Client: Which part of the target's surface does this minibinder cover? The target is the large ribosomal subunit protein bL21 from Atopobiaceae.

Target sequence: MYAIVSTGGKQYKVAKGDVIDVEKLDAQPGDQVSLDVLLLADGSTTTSDPEALASEKVVAKVVDQHKAPKVTVFKFHKRKRYQRTRGHRQQLTTLEIVEVPGDVEAPVSASTAE

Starting binder: DYYDYFKSEEERNLFFLNTIDMLFDYERQLEQHGNYEGAELADYFIREMLYVLRNIEKFEPREYVRLAEDMLRTMRRALRESQ

Folding the sequences together gives this model.
């Protein structure tokens, strides 16, 4: 069982227990966030109907807020060239996937572990 | 027409899941090789494949099968050029 979620204009394949880096979210380490679901997959069975998925969420716990390694940001505008040389680092949020719709038991002790 | 490409809804679903999974794998590999432009394109392709699946009744199988093949070919080329 896994889900494809969308956040920050990007898509991520996630299963319970996965740790992923996503575009920065306005949340603190330790917070739980809900991610919109685009697809649920269980073997060859898929749920992709937007109406069926509208109420389904992936639950994740914020693990950390950090910046990616430096990358060059290239844009068509000339003024962006100096920003490219300054070394841009994308802000990222590390999430641990706590719950995916369709999983059996909710993690009881995991959500209360300090 | 539909039956010319897939014998069942399950087989069609596996086609999409396999294609999307390969695109995620290309995205990861391109990032690892520092080709962030290629990784961004892979992400865009995943979004397009999801859109087609979520709106499957609007598309003919030959259209999205060809689209997927073109996407994967593009990703293979991008990865080769990054190595």
């Amino acid at each position: 069982m896994y889900a494809i979620v969308s956040t920050g204009g990007k898509q991520y394949k996630v299963a319970k227990g996965d740790v992923i880096d996503v575009e920065k979210l306005d949340a603190q380490p330790g917070d739980q966030v809900s991610l919109d679901v685009l697809l649920l997959a269980d073997g060859s069975t898929t749920t992709s109907d937007p109406e069926a998925l509208a109420s389904e969420k992936v639950v994740a716990k914020v693990v950390d807020q950090h910046k990616a390694p430096k990358v060059t940001v290239f844009k068509f505008h000339k003024r962006k060239r100096y920003q490219r040389t300054r070394g841009h680092r994308q802000q990222l949020t590390t999430l641990e996937i706590v719950e995916v719709p369709g999983d059996v038991e909710a993690p009881v002790s995991a959500s209360t572990a300090e | 027409d539909y039956y010319d490409y897939f014998k069942s809804e399950e087989e069609r679903n596996l086609f999409f899941l396999n294609t999307i999974d390969m695109l995620f794998d290309y995205e990861r590999q391109l990032e690892q090789h520092g080709n962030y432009e290629g990784a961004e394109l892979a992400d865009y392709f995943i979004r397009e494949m999801l859109y087609v699946l979520r709106n499957i009744e609007k598309f003919e199988p030959r259209e999205y099968v060809r689209l997927a093949e073109d996407m994967l070919r593009t990703m293979r080329r991008a990865l080769r050029e990054s190595q």

Consultant: It covers a patch of strands and adjoining loops. Binder helix 1 runs past the target's S44, T46, A41 and K13, while helix 2 lies over K10, Q11, L38, L39, S48 and P50. Both reach target I4. All structures and outcomes here are computed predictions, so real binding may differ.

Client: Will L14M, in helix 1, let the binder engage the target more strongly?

Consultant: No, it is predicted to bind about as strongly. Methionine rests against target S44 just as leucine does, so either greasy side chain seems adequate. The starting design remains our reference, the best so far, on which each mutant is built.

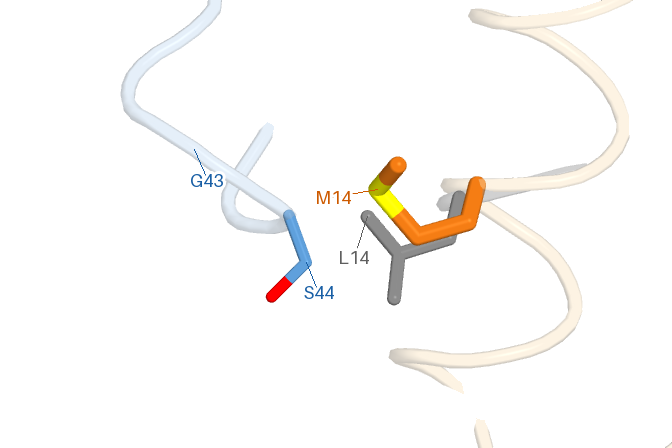
L14M beside target G43 and S44, with the old side chain gray, the new one orange and target residues blue. Only one of the repeated predictions is pictured each time, with dashes for its possible hydrogen bonds; the description keeps to bonds found in a majority of the models.

Client: Would you expect the loop mutation I56P to destabilise the complex?

Consultant: Yes, the complex is likely destabilised. Neither residue keeps a steady hold on the target, but binder D43 loses a hydrogen bond to target Q11, and binder L53 leaves target S48. Proline restricts the backbone and may disturb the neighbouring helix 2.

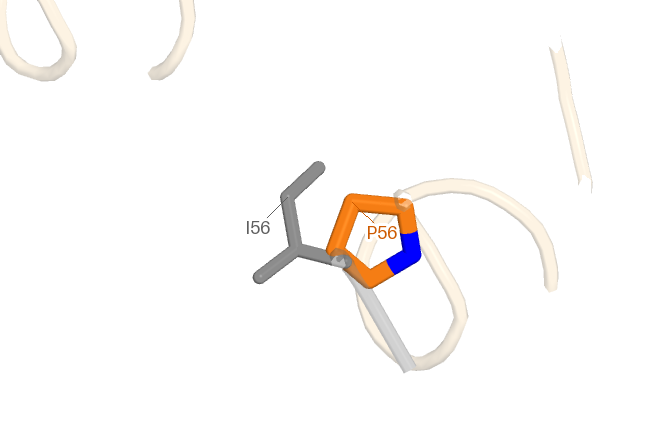
I56P, with no target residue near enough to draw.

Client: How would you characterise binding with L14H in helix 1 and R54I in helix 2?

Consultant: The prediction is impaired binding. Histidine only grazes target S44. Isoleucine still lies against target S48 and P50 but cannot make arginine's hydrogen bonds to the backbone of L38 and S48. Binder D43 also loses a bond to target Q11. Either mutation could be responsible.

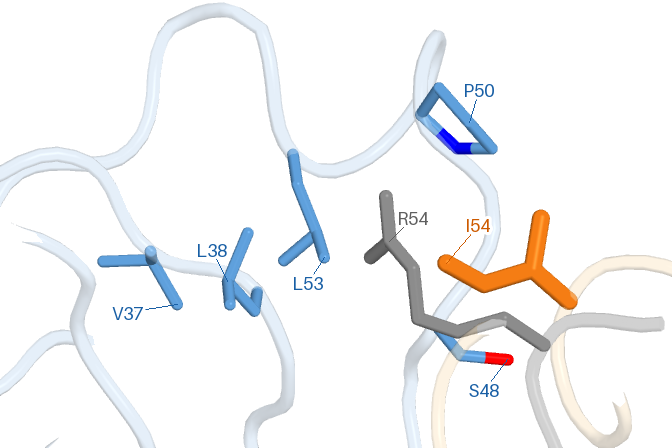
R54I among target L38, S48 and P50.

Client: Would the binder bind better or worse after L50M, in helix 2?

Consultant: Worse, according to the model. Leucine nestles among target I4, L38 and L39, whereas methionine trades L39 for Q11 and the binder shifts. Binder E10 gains a hydrogen bond to target S44, while D43 loses one to Q11. Branched leucine probably fits this hydrophobic patch better.

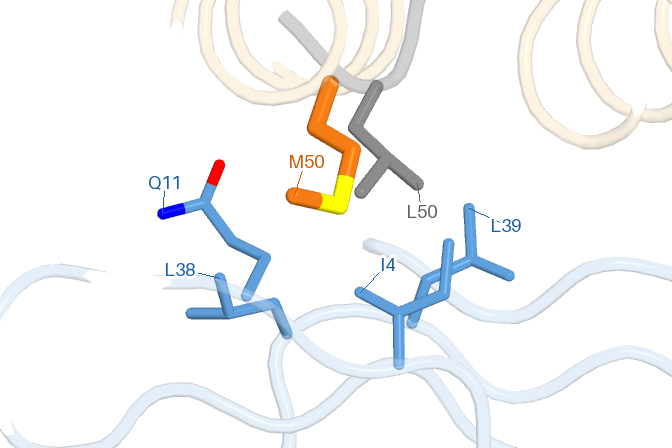
L50M with target I4, Q11, L38 and L39.

Client: Is N13H in helix 1, together with D43L in helix 2, enhancing, neutral or detrimental for affinity?

Consultant: Strongly detrimental, by prediction. Histidine still touches target T46 but loses asparagine's hydrogen bonds to it and to the S44 backbone. Leucine keeps contact with target K10 but none of aspartate's bonds to Q11. Binder R54 also releases the target's S48 backbone. Two polar anchors go at once, so their shares cannot be separated.

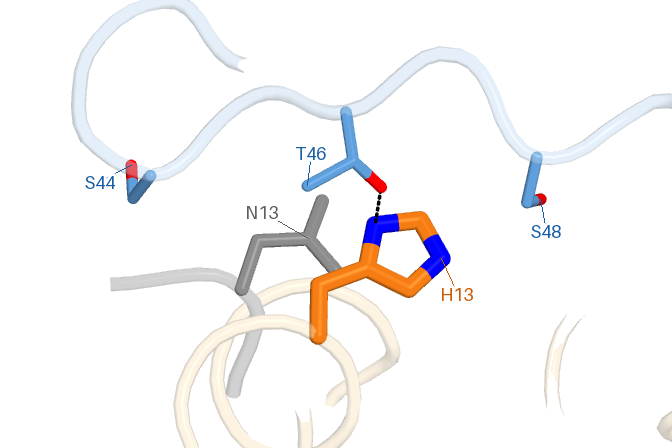
N13H near target S44, T46 and S48.

Client: In which direction does E27A, in helix 1, shift affinity?

Consultant: Neither; affinity is likely unchanged. Glutamate has no steady target contact here, and nor does alanine. Binder D43 loses its contact with target K10 and some bonds to Q11, at no apparent cost. The reference stands.

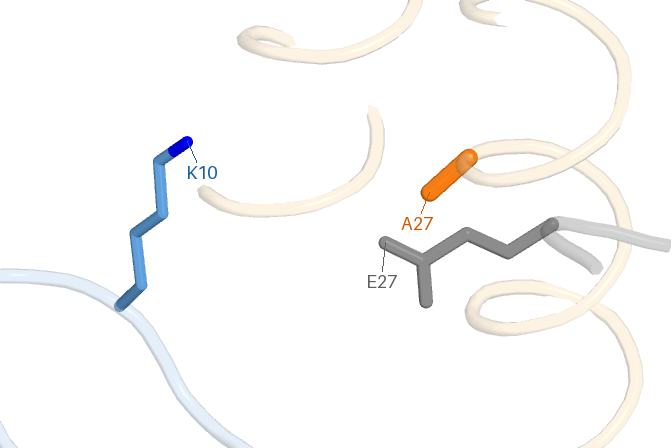
E27A near target K10.

Client: Will R47E with L50Q, both in helix 2, make the binder engage more strongly?

Consultant: No, far less strongly in the prediction. The reference sets R47 against target Q11 and L50 against I4, L38 and L39, but this mutant cannot be placed on the target reliably. A polar amide on a hydrophobic patch is a plausible cause, though the charge reversal may also contribute.

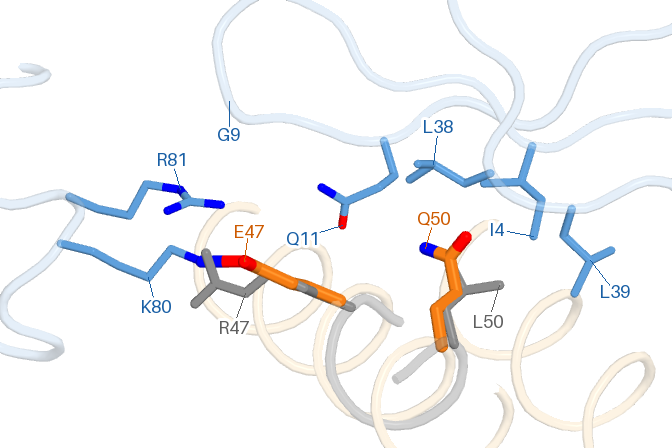
R47E and L50Q, with target residues including I4, Q11, L38 and L39.

Client: Would you expect D43N, in helix 2, to destabilise the complex?

Consultant: No, the complex is likely stabilised, and this mutant becomes the reference. Asparagine keeps aspartate's contact with target K10 and its hydrogen bonds to Q11, while binder R54 loses its bond to the target's S48 backbone. The contacts do not explain the gain. Perhaps a neutral amide, able to both donate and accept hydrogen bonds, is easier to bury than a charge.

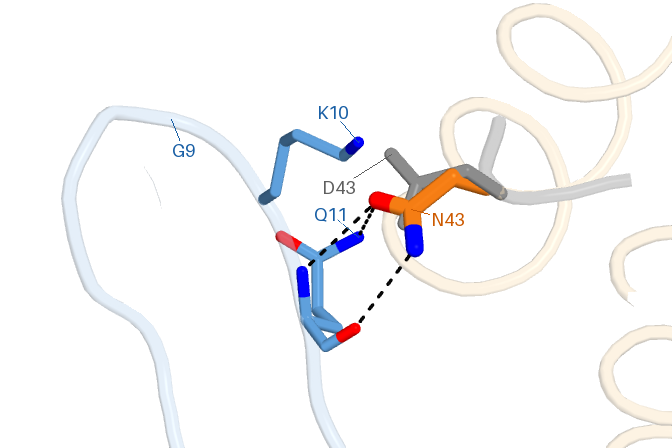
D43N beside target G9, K10 and Q11.

Client: What is the binding outcome of E40R with R54A, both in helix 2?

Consultant: Improved binding is predicted, so both join D43N in the reference. Position 40 has no steady target contact before or after. Alanine at 54 touches only target S48, giving up arginine's contacts with L38 and P50, including a backbone hydrogen bond to L38. Those are evidently dispensable here, but the gain has no clear source, and neither mutation can be credited alone.

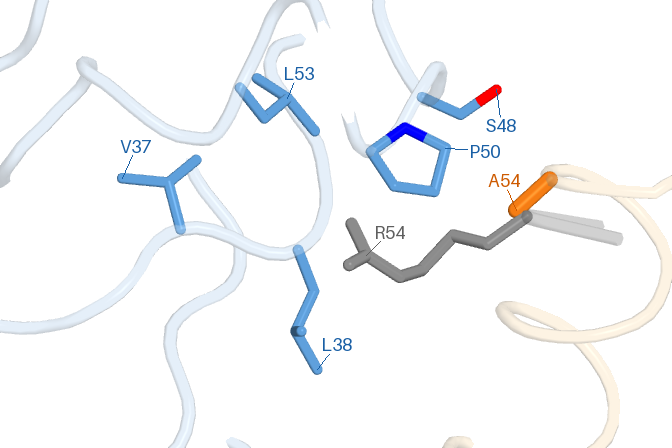
R54A near target L38, S48 and P50.

Client: Would binding be better or worse after L17Y, in helix 1?

Consultant: Much worse, the model suggests. Leucine sits on target A41 and T46. Tyrosine leaves A41, reaches L39 and hydrogen-bonds to T46, and binder A54 picks up target P50. However, binder E10 and N13 lose their hold on target S44, and N13 stops resting on T46. The bulky ring may prop this end of the helix away.

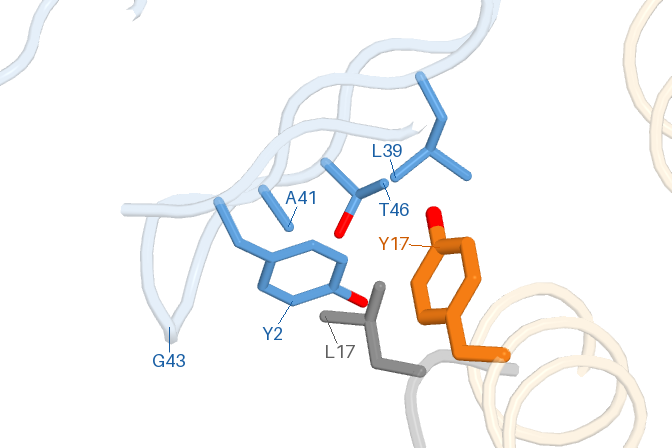
L17Y with target L39, A41 and T46.

Client: How would you classify the effect on affinity of R12Y in helix 1 plus M71S in helix 3?

Consultant: Neutral, as predicted. Neither position steadily touches the target with either residue, which probably explains the tolerance. Binder N43 sits more snugly against target Q11, but the pair is not carried forward.

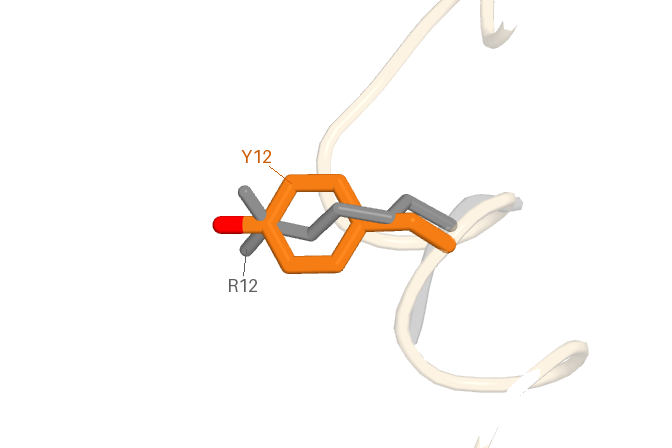
R12Y, with no target residue close enough to show.

Client: Which way does D21S, in helix 1, move affinity?

Consultant: Downward; affinity likely drops. Aspartate forms a salt bridge with target K13, while the short, uncharged serine hardly reaches it. Losing that charge pair is the probable cost.

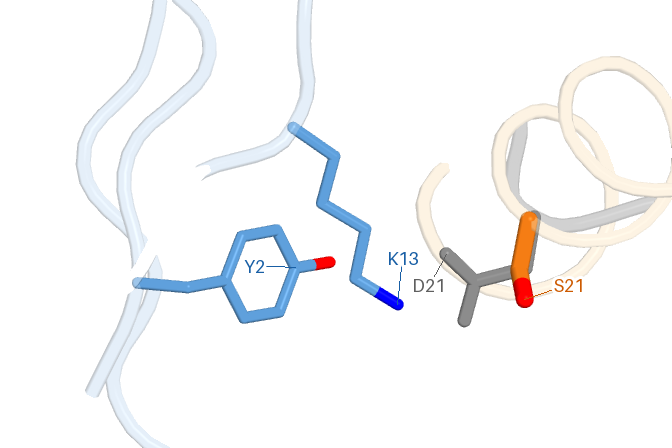
D21S near target Y2 and K13.

Client: Will N43E with L50Q, both in helix 2, strengthen engagement?

Consultant: No, it is expected to be far weaker. N43's bonds to target Q11 and L50's fit against I4, L38 and L39 give way to a complex with no dependable arrangement. Both mutants containing L50Q behave this way, which casts suspicion on it, but each also introduces a glutamate.

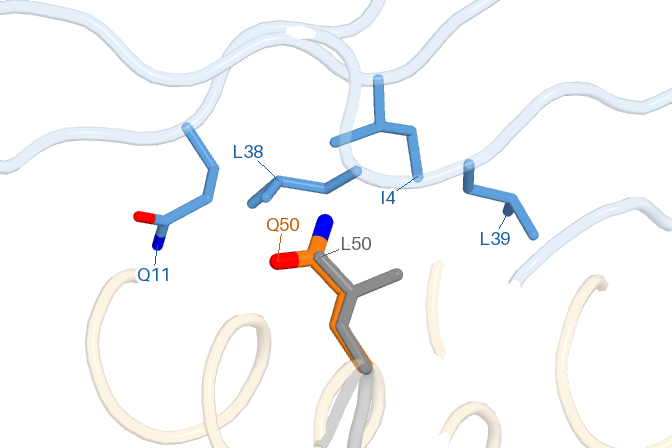
L50Q laid onto the reference's pose, with target I4, Q11, L38 and L39.

Client: Would you expect F24H, in helix 1, to destabilise the complex?

Consultant: Yes, it is likely destabilised by a wide margin. Phenylalanine spans target I4, Q11, Y12 and K13, and histidine keeps only K13. Binder N43 loses bonds to target Q11, and a salt bridge that the reference now makes between binder E27 and target K10 disappears. The smaller, more polar ring seems unable to fill this site.

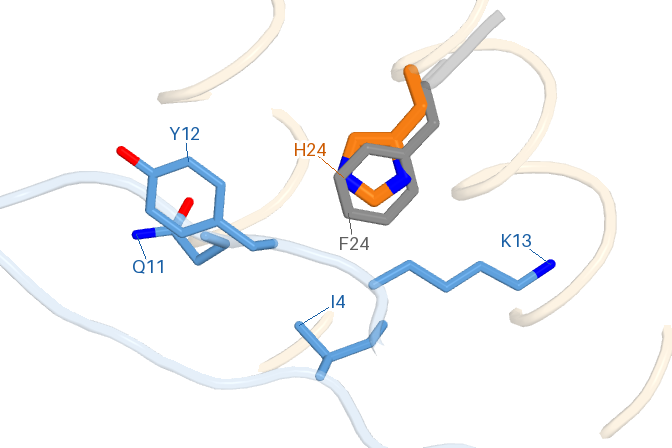
F24H against target I4, Q11, Y12 and K13.

Client: How would you describe binding with R47K, in helix 2?

Consultant: Unchanged binding is predicted. Lysine lies along target Q11 as arginine does, so either long, positive side chain appears to serve. Binder N43 exchanges some hydrogen bonds to Q11 for simple contact, and A54 gains target P50. The reference keeps arginine.

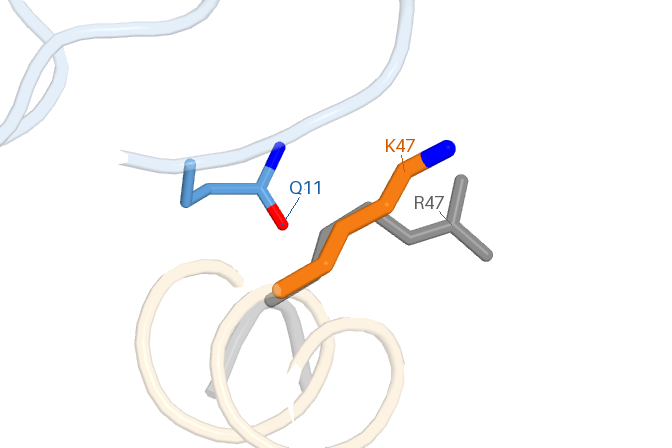
R47K beside target Q11.

Client: Better or worse binding after D21V, in helix 1?

Consultant: Worse, going by the prediction. Valine touches target K13 but cannot form the salt bridge, and a new contact between binder A54 and target P50 does not compensate. Together with the serine result, this suggests that the negative charge matters more than mere contact.

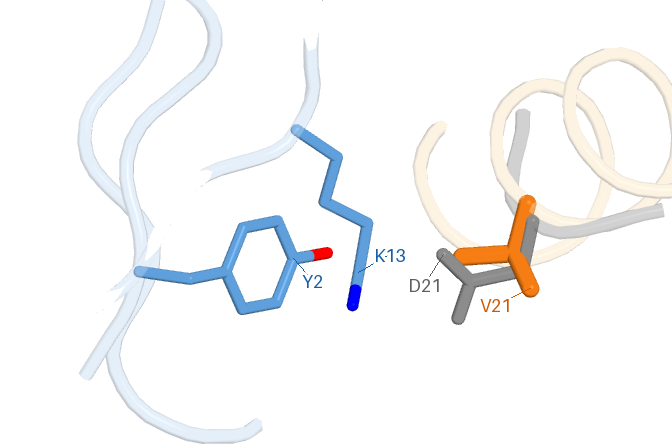
D21V near target Y2 and K13.

Client: Is N13Y, in helix 1, enhancing, neutral or detrimental?

Consultant: Detrimental to predicted affinity. Asparagine bonds to the target's S44 backbone and rests on T46, while tyrosine finds no steady contact. Binder E10 and L14 also leave S44, although L17 gains target L39 and A54 gains P50. As with histidine here, a ring seems a poor substitute for the small amide.

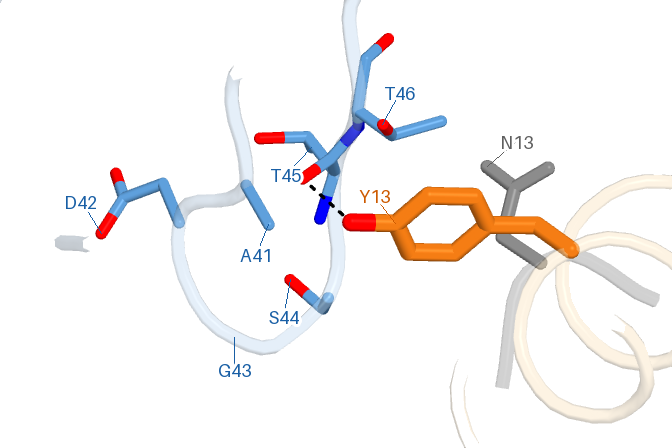
N13Y beside target G43, S44, T45 and T46.

Client: In which direction does F24V, in helix 1, shift affinity?

Consultant: Downward; affinity likely drops sharply. Valine retains none of phenylalanine's contacts with target I4, Q11, Y12 and K13, and binder I46 comes off Q11. Being hydrophobic is apparently not enough, and the site seems to need a large ring's reach too.

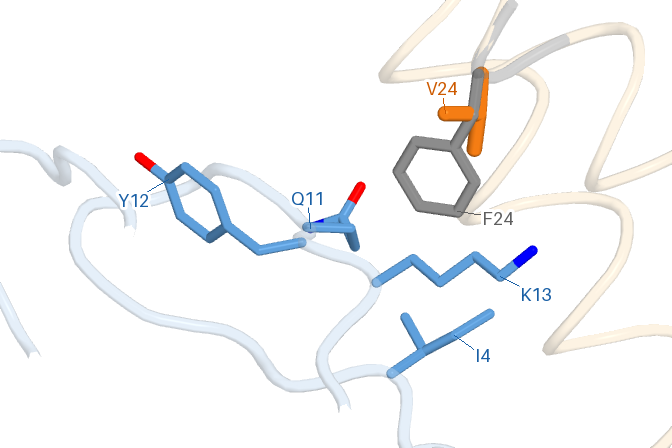
F24V with target I4, Q11, Y12 and K13.

Client: Which design is best overall?

Consultant: The one carrying E40R, D43N and R54A. It is predicted to bind far better than the starting design, with a confidently modelled interface.

Final binder: DYYDYFKSEEERNLFFLNTIDMLFDYERQLEQHGNYEGARLANYFIREMLYVLANIEKFEPREYVRLAEDMLRTMRRALRESQ

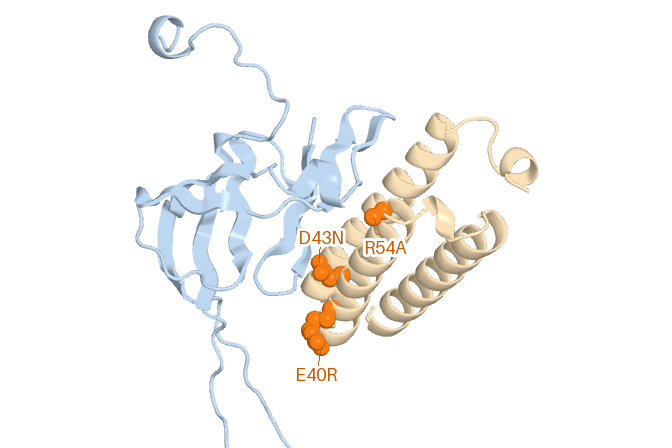
The final complex, with the target pale blue, the binder pale orange and side chains that differ from the start as orange spheres.

Client: So what does this target want from a binder?

Consultant: The predictions favor a closely fitted hydrophobic centre, with phenylalanine at binder position 24 over target I4 and Q11 to K13, leucine at 50 on I4, L38 and L39, and leucine at 17 on A41 and T46. Around it they favor polar partners: asparagine at 13 for the target's S44 backbone, aspartate at 21 for K13, and asparagine at 43 for Q11.

Position 14 accepts leucine or methionine, and 47 arginine or lysine, while 12, 27 and 71 appear tolerant. Arginine at 40 and alanine at 54 are supported only as a pair. The predictions argue against tyrosine at 13 or 17, smaller residues at 24, losing the charge at 21, proline at 56, and methionine or, probably, glutamine at 50.